A binder for this site on the DNA mismatch repair protein MutS, from an Erysipelotrichaceae bacterium, had to handle two kinds of chemistry at once. A largely polar loop offered backbone and side-chain groups for hydrogen bonding, and beside it a helix mixed charges of both signs with aromatic and aliphatic side chains. The structures and binding effects described here, however plausible, were computed and not measured.

The target sequence: MIETIDLHQLTRKEAEFVLNFRINAMPSSVREIVVIHGYHNGIKLRGYVRNVYAHPRVIQKIASTNPGETIFQLKK

The starting antibody Fv: VH: EVQLQQSGAELVRAGSSVKMSCKASGYTFTDYRMNWVKQRPGQGLEWIGYILTDDGDTKYNEKFKGKTTLTVDKSSSTAYMQLRSLTSEDSAVYFCARLVVFPDGIALDYWGQGTTLTVSS VL: DIQMTQTTSSLSASLGDRVTISCRASQDVNKNLNWYQQKPDGTVKLLIYYASSLYSGVPSRFSGSGSGTDYSLTISNLEQEDIATYFCQQTLSLPWTFGGGTKLEIK

This is the structural model for those sequences.
């Protein structure tokens, strides 16, 4: 099961809140998240999502062919 | 109890400036963006901009860039909006409103009572 | 900029009625759509966020629906206190924009 989390227009602090809240509440059937963070004016948010953000359930991050998105793969 | 208390009505001359305030209470001021919204008589609502209350960074609707300056005083939990070079088009009610971030959306959950600005020639 | 249109500017209904207020976006806003109530005294309250989520403390007779470009606010069992102007707002992209409002009167 795939979920989408849209972080565009959020600050890093707000994005961290949303990511933690949403992932903590996701059932074990969700195995993948499409994280929308933006590309041009969202460079800081992309770097945060790809290189800094961590959650115990996220086992891998994959750069999407869309530069405004990152794929999180989740364990059960 | 969350409250946003705005400064009182203003009557000012065209060409001058005005600065109005929005004092927040009942929550941690620096955790939420503060927004400003304009309502002209008999017209809808226009988003003016927001300010990040922790570091003072701002985002303006392009329509209001150059007209408006948003600031905050963290020690008093107060947001300010200054309007310059006033014309009759600036006569309106101005609201401050707190932005809340839900896991699946954002919204303006608490609004001040509004400050009525009247610009006279 | 995303334009938000509420084609009905004024609406009259009777106590106890079911009322639906429409809002259309100029492009898909992907449920990034809020509803606000402005009472005659000017006070503004959030009713619905994310198209259909009921804000805490709002009576359950208020509900929101829609997707894409077309959204609705429904008020069931209309009460006197529901006399107000109702505004939709998109939050998908800056600048955030509001509909022109629908004024609801009780006849």
């Amino acid at each position: 099961m795939i979920e989408t989390i849209d972080l565009h227009q959020l600050t890093r602090k707000e994005a961290e809140f949303v990511l933690n809240f949403r992932i903590n509440a996701m059932p074990s059937s969700v195995r993948e998240i499409v994280v929308i963070h933006g590309y041009h004016n969202g460079i800081k948010l992309r770097g945060y999502v790809r290189n800094v953000y961590a959650h115990p359930r996220v086992i891998q991050k994959i750069a999407s062919t869309n530069p405004g998105e990152t794929i999180f793969q989740l364990k059960k | 109890e969350v409250q946003l208390q705005q400064s009182g009505a203003e009557l000012v001359r065209a060409g001058s400036s005005v600065k109005m305030s929005c004092k927040a209470s009942g929550y941690t001021f620096t955790d939420y963006r503060m927004n400003w919204v304009k309502q002209r008589p008999g017209q809808g609502l226009e988003w003016i901009g927001y300010i990040l209350t922790d570091d003072g960074d701002t985002k303006y609707n392009e329509k209001f860039k150059g007209k408006t300056t948003l600031t905050v005083d963290k020690s008093s939990s107060t947001a300010y909006m200054q309007l310059r070079s006033l014309t009759s088009e600036d006569s309106a009610v101005y609201f401050c409103a707190r932005l809340v971030v839900f896991p699946d959306g954002i919204a303006l959950d608490y609004w001040g009572q509004g400050t009525t600005l009247t610009v006279s020639s | 900029d995303i334009q938000m249109t509420q084609t009905t500017s004024s609406l009259s209904a009777s106590l106890g009625d079911r009322v639906t207020i429409s809002c259309r976006a100029s492009q898909d806003v992907n449920k990034n759509l809020n509803w606000y109530q402005q009472k005659p005294d000017g006070t503004v309250k959030l009713l619905i966020y994310y198209a259909s989520s009921l804000y805490s403390g709002v009576p359950s007779r208020f509900s929101g629906s829609g997707s894409g470009t077309d959204y609705s606010l429904t008020i069931s069992n209309l009460e006197q206190e529901d006399i107000a102007t109702y505004f939709c707002q998109q939050t998908l992209s800056l600048p955030w924009t509001f509909g022109g409002g629908t004024k609801l009167e009780i006849k």

Residues are numbered sequentially along each chain. Antibody residues carry HC or LC, for heavy or light chain, and those without a prefix belong to the target. Each step was built on the best design so far, the parent.

In the starting model, the target loop from His8 to Thr11 met both chains. The backbones of LC Thr91 and LC Leu92 and the side chain of LC Trp96 hydrogen-bonded to Gln9, with LC Leu92 also reaching His8, while HC Leu52 lay against Thr11. HC Arg33 bridged loop and helix, bonding to the Gln9 backbone and pairing with Glu14. Along the helix, HC Asp31 paired with Lys13, HC Val101 rested on Leu10 and Glu14, and HC Pro103 covered Phe21 and Arg22, making a backbone hydrogen bond to the latter.

The first step was HC R33S, and its predicted consequence was greatly weakened binding. In CDR-H1, the long arm and positive charge of arginine had served both the Gln9 backbone and the Glu14 carboxylate. The variant could not be placed reliably on the target, presumably because serine was too short to reach either and had no charge to offer.

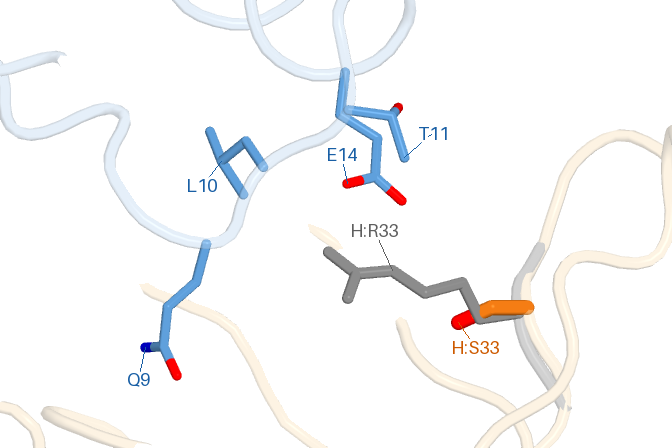
HC R33S laid onto the parent's pose near Gln9, Thr11 and Glu14, with the old side chain gray, the new one orange and target residues blue. Dashes in these pictures mark polar contacts in a single prediction; only those that persist from model to model count as bonds in the text.

HC V101K pushed predicted binding sharply downward. The valine in CDR-H3 had fitted against Leu10 and Glu14, and with lysine no convincing complex emerged. A positive charge near Glu14 might have looked attractive, but the position seemed to call for compact nonpolar packing, which a long, hydrated side chain supplies poorly.

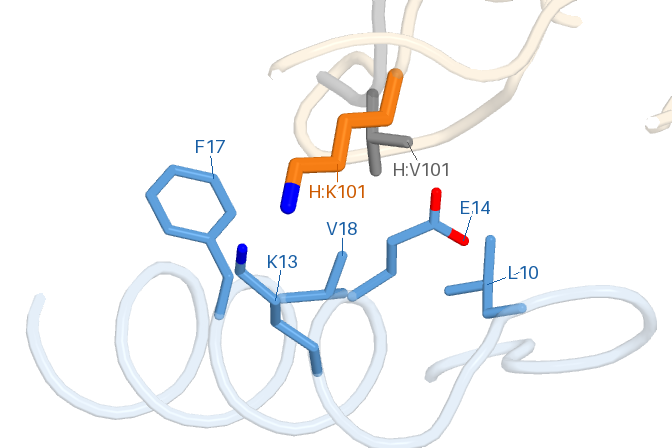
HC V101K beside Leu10, Glu14 and neighboring helix residues.

For the HC I106P/LC L92Y variant, the computed result was a loss of binding relative to the parent. Proline gave up the faint contact HC Ile106 had made with Leu10, and tyrosine in CDR-L3 kept the backbone bond to Gln9 but lost the one to His8. HC Pro103 picked up Phe17, evidently without compensating. Either edit could have been responsible.

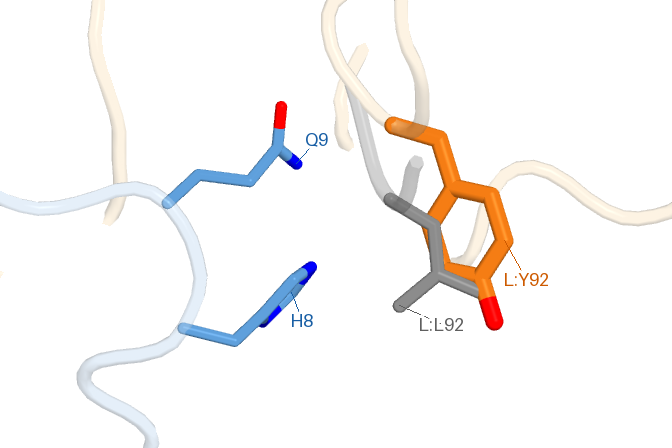
LC L92Y with His8 and Gln9.

HC L52F/LC L94H probably left the antibody binding less tightly. HC Leu52, in CDR-H2, had lain on Thr11, whereas LC Leu94 had only grazed Gln9. The variant had no dependable pose. An aromatic ring may have crowded the small threonine, though the histidine's share could not be separated out.

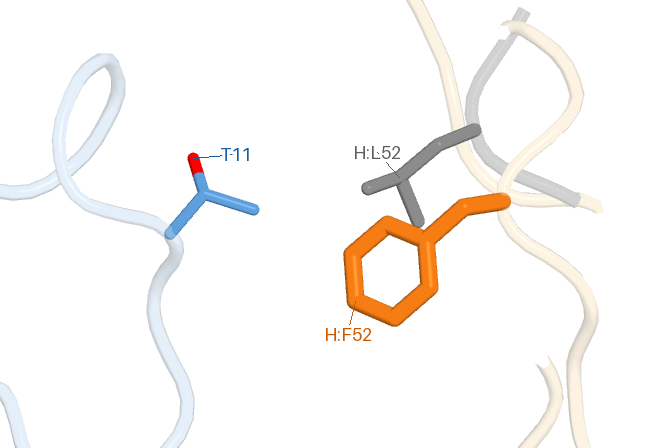
HC L52F next to Thr11.

The HC V101N/P103S variant was predicted to bind far less avidly than the parent. Both nonpolar CDR-H3 contacts, valine on Leu10 and Glu14 and proline on Phe21 and Arg22, were exchanged for small polar groups, and the binding mode became uncertain. Lost hydrophobic burial was a reasonable explanation, but it could not be assigned to one position.

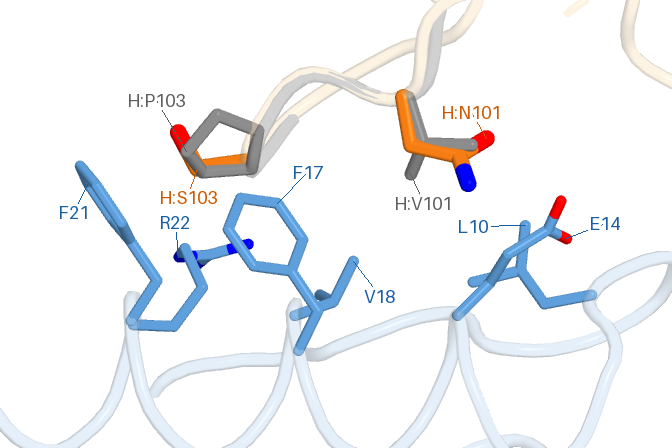
HC V101N/P103S laid onto the parent's pose near Leu10, Glu14, Phe21 and Arg22.

With HC R33N, modelled binding deteriorated severely. Asparagine can donate hydrogen bonds, but it is neutral and much shorter than the arginine that had spanned Gln9 and Glu14. Again there was no trustworthy pose, suggesting that polarity alone was insufficient here.

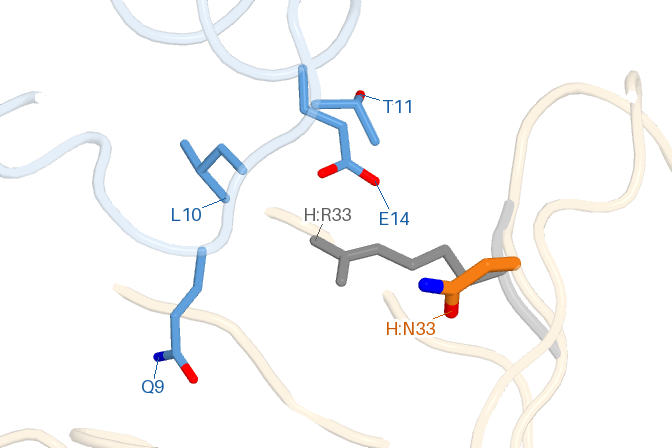
HC R33N superimposed on the parent's pose, with Gln9, Thr11 and Glu14.

The expected consequence of HC V101Y/LC S93H was much weaker binding, and the model settled on no clear arrangement. LC Ser93 had merely brushed Gln9, so suspicion fell more on the large ring replacing valine against Leu10 and Glu14. That agreed with the lysine result, although the pairing left it unproven.

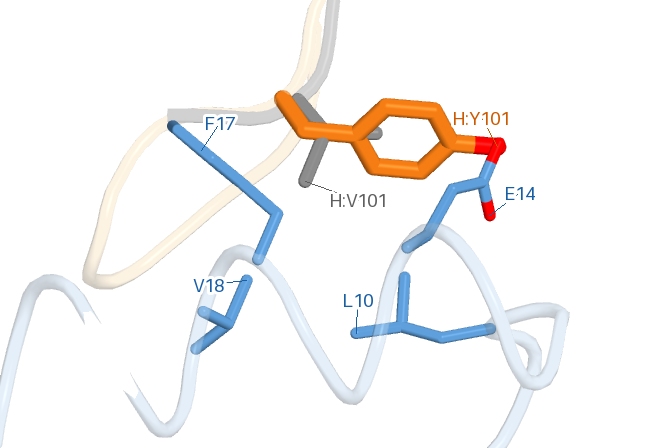
HC V101Y placed on the parent's pose beside Leu10, Glu14, Phe17 and Val18.

HC F102V moved predicted binding downward. The phenylalanine had made only glancing contact with Val18, and valine made similarly light contact with Phe17 and Val18. These contacts did not explain the loss; perhaps the ring had helped shape CDR-H3.

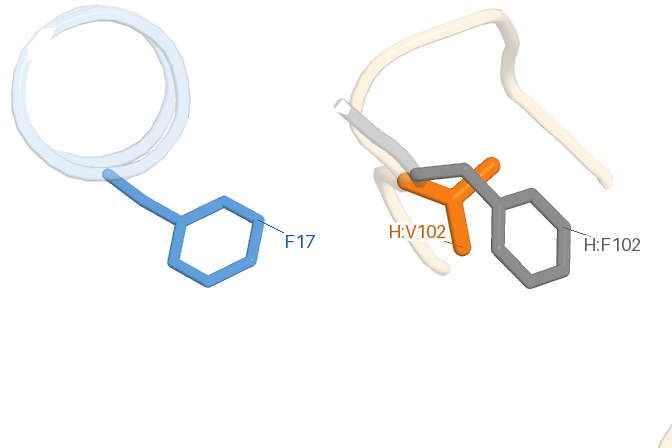
HC F102V near Phe17.

For HC D54E, the calculated result was parity with the parent. Aspartate sat at the fringe of Lys13, and glutamate, with the same charge and an extra methylene, came no closer to a salt bridge. HC Pro103 gained contact with Phe17 without evident benefit, and the edit was not kept.

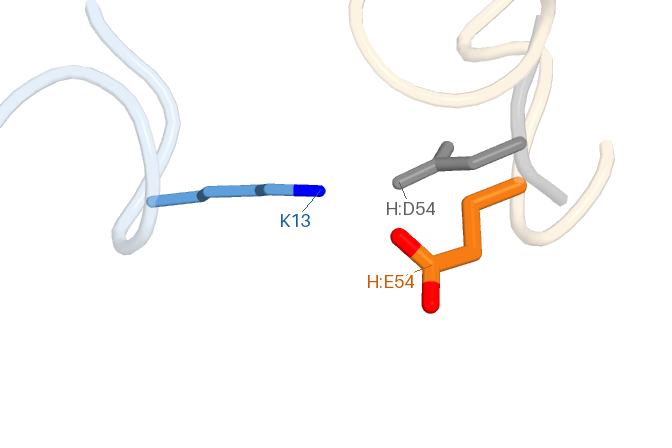
HC D54E alongside Lys13.

HC L52M most likely left the antibody binding less tightly. Methionine lay against Thr11 just as leucine had, so the contacts gave no clear reason. A longer, more flexible side chain may have paid more to be immobilized while burying nothing useful in return.

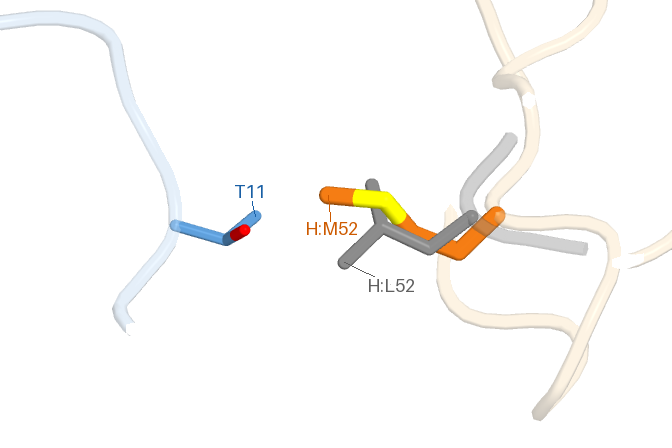
HC L52M and the target's Thr11.

The HC D104Y variant was expected to bind more avidly than the parent, and it became the new parent. Aspartate at this CDR-H3 position had made no lasting contact, despite the positive Arg22 nearby. Tyrosine both lay against Arg22 and hydrogen-bonded to it, while HC Pro103 left Arg22 and now covered Phe17 as well as Phe21. An aromatic ring suits arginine, since it can lie along the aliphatic stem or the flat guanidinium. The Phe17 contact had appeared before without a gain, which pointed to the tyrosine's own interactions as the likelier cause.

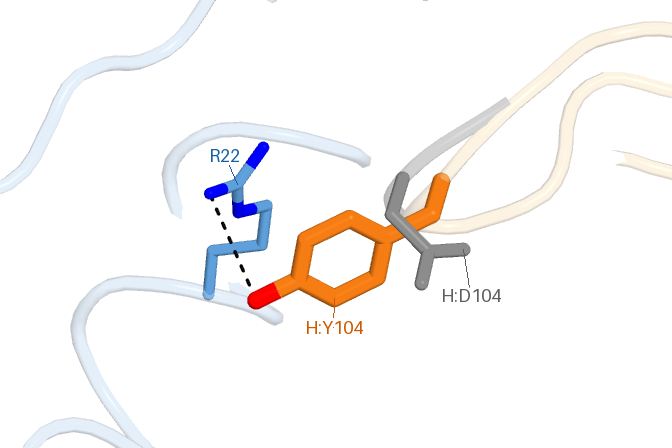
HC D104Y with Arg22.

With HC P103G/LC L94N, predicted binding held steady, and neither edit was carried forward. Glycine surrendered the proline's packing on Phe17 and Phe21 but made a backbone hydrogen bond to Arg22, and HC Tyr104 took up contact with Phe21. Asparagine at LC 94 skimmed Gln9 much as leucine had. The proline thus looked dispensable in this setting, possibly because the tyrosine could cover part of the same surface.

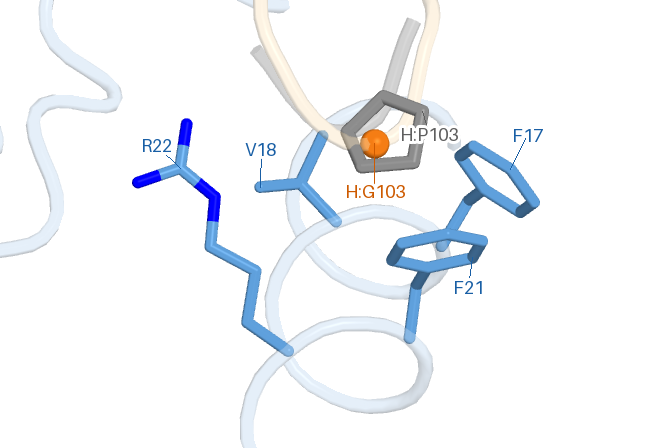
HC P103G facing Phe17, Val18, Phe21 and Arg22.

The computed consequence of HC D54G/V101L was a steep fall in binding, with no well-defined complex. HC Asp54 had been marginal to Lys13, whereas HC Val101 had sat directly on Leu10 and Glu14. Leucine preserved the hydrophobicity, so the result hinted that valine's size and branching mattered too. Glycine could also have loosened CDR-H2, however.

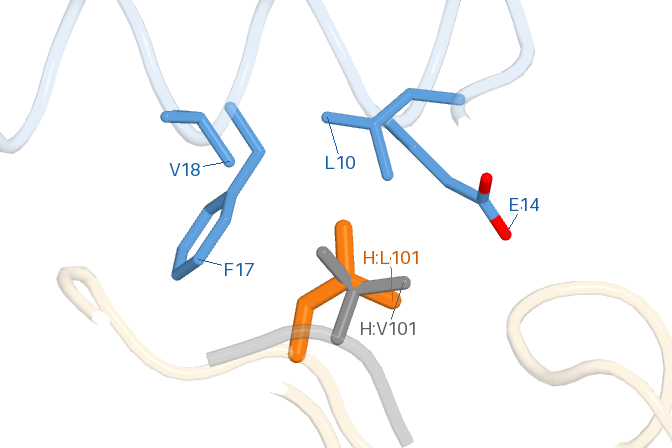
HC V101L among Leu10, Glu14, Phe17 and Val18.

HC R33D drove predicted binding far downward, and no credible pose remained. It removed the donor to the Gln9 backbone and put a negative charge where Glu14 had found a positive partner. Repulsion was plausible, but neutral serine and asparagine had also fared very poorly, so the loss of arginine's reach and charge was the simplest common explanation.

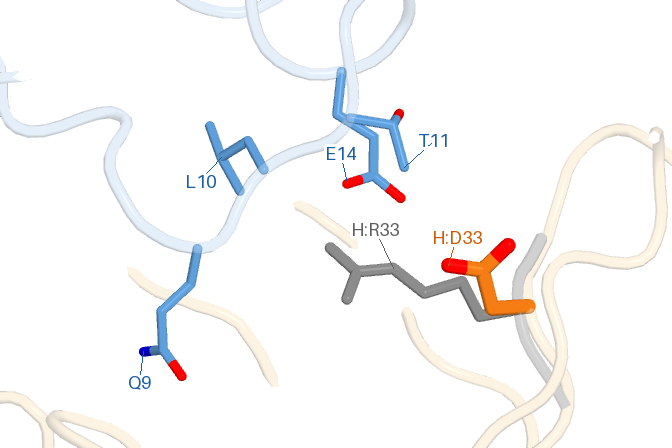
HC R33D overlaid on the parent's pose near Gln9, Thr11 and Glu14.

For HC P103R/LC L92M, the modelled result was a large loss relative to the parent. Arginine lay on Phe21 and Arg22 but no longer on Phe17. Methionine kept both backbone bonds to His8 and Gln9 and added packing on His8, while LC Trp96 lost its packing on Gln9. Two positive side chains in contact may have been costly, or the grip on Gln9 may have suffered. The added His8 contact did not rescue the pair.

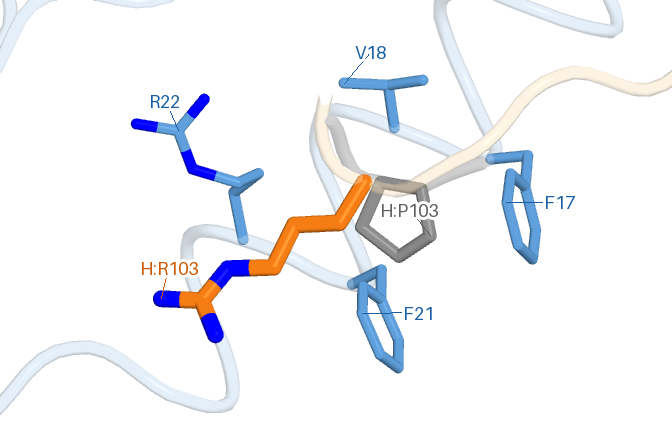
HC P103R near Phe17, Phe21 and Arg22.

HC L52V probably left the antibody binding more tightly, and it was carried forward. Valine rested on Thr11 as leucine had, so no new partner accounted for the gain. Taken with methionine, and more tentatively phenylalanine, the result suggested that a short, conformationally restricted side chain fitted best against this threonine.

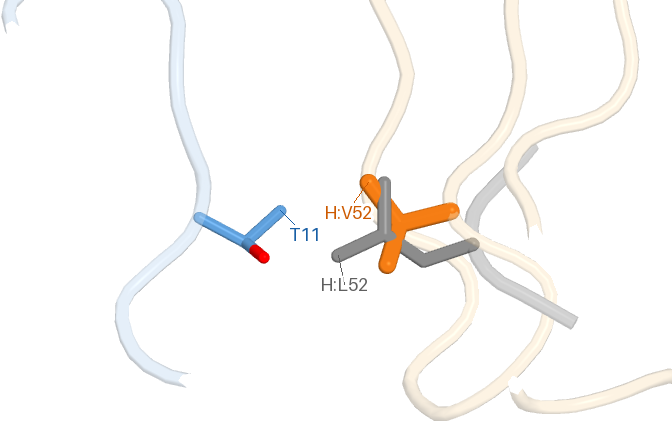
HC L52V against Thr11.

The HC Y32H/I106M variant was predicted to bind more avidly than the parent, and both edits were kept. Neither tyrosine nor histidine at HC 32 held any persistent contact with the target, and methionine at HC 106 touched Gln9 and Leu10 as lightly as isoleucine had. The contacts left the gain unexplained. A subtle change in how the CDRs were supported was possible, and neither edit could be credited alone.

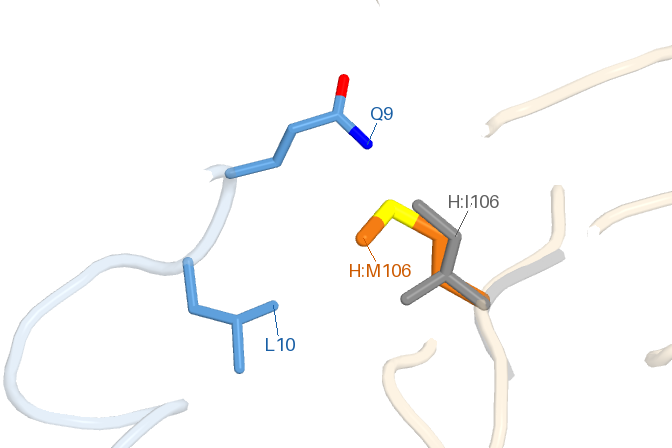
HC I106M close to Gln9 and Leu10.

With HC D31H, expected binding stayed about level, and the parent was retained. Histidine lost the salt bridge to Lys13 and found no stable contact of its own, and HC Arg33 lost some packing on Thr11. HC Asp54, however, now paired with Lys13. The lysine apparently could take its acidic partner from either CDR, which may have masked the loss.

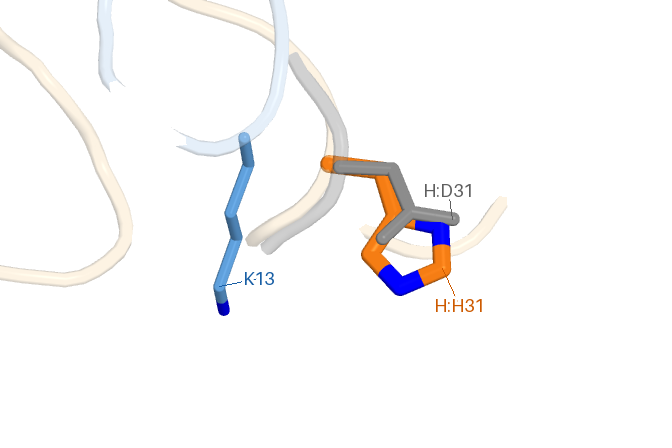
HC D31H beside Lys13.

The best design overall was therefore HC Y32H/L52V/D104Y/I106M, with the light chain unchanged. It was predicted to bind far better than the starting antibody, through a confidently modelled interface.

Its sequence: VH: EVQLQQSGAELVRAGSSVKMSCKASGYTFTDHRMNWVKQRPGQGLEWIGYIVTDDGDTKYNEKFKGKTTLTVDKSSSTAYMQLRSLTSEDSAVYFCARLVVFPYGMALDYWGQGTTLTVSS VL: DIQMTQTTSSLSASLGDRVTISCRASQDVNKNLNWYQQKPDGTVKLLIYYASSLYSGVPSRFSGSGSGTDYSLTISNLEQEDIATYFCQQTLSLPWTFGGGTKLEIK

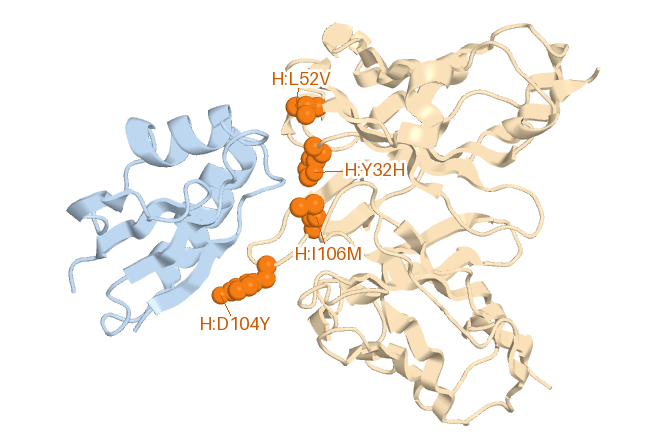
The whole final complex, with the target pale blue, the antibody pale orange and side chains that differ from the start as orange spheres.

Taken together, the predictions favored a polar grip on the target loop and closely fitted packing along the helix. At the center they favored arginine at HC 33, bonding to the Gln9 backbone, lying on Thr11 and pairing with Glu14, and valine at HC 101 against Leu10 and Glu14. Every variant that altered either position fared much worse, though at HC 101 only lysine was tested alone. Gln9 was also held by LC Trp96 and the backbones of LC Thr91 and LC Leu92, the last of these reaching His8 too.

Around that core, the models preferred a small branched hydrophobe at HC 52 for Thr11 and tyrosine at HC 104 for Arg22, where the ring's packing persisted in the final model although its hydrogen bond did not. Proline at HC 103 covered Phe17 and Phe21, with glycine tolerated in one pairing alongside that tyrosine. Lys13 took a backbone bond from HC Thr30 and appeared to want a nearby carboxylate, at HC 31 or HC 54. Phenylalanine at HC 102 and the pair of HC His32 and HC Met106 were favored for reasons the contacts did not reveal. The predictions argued against short neutral or acidic residues at HC 33, long or bulky ones at HC 52 and HC 101 and, less certainly, a positive charge at HC 103 facing Arg22.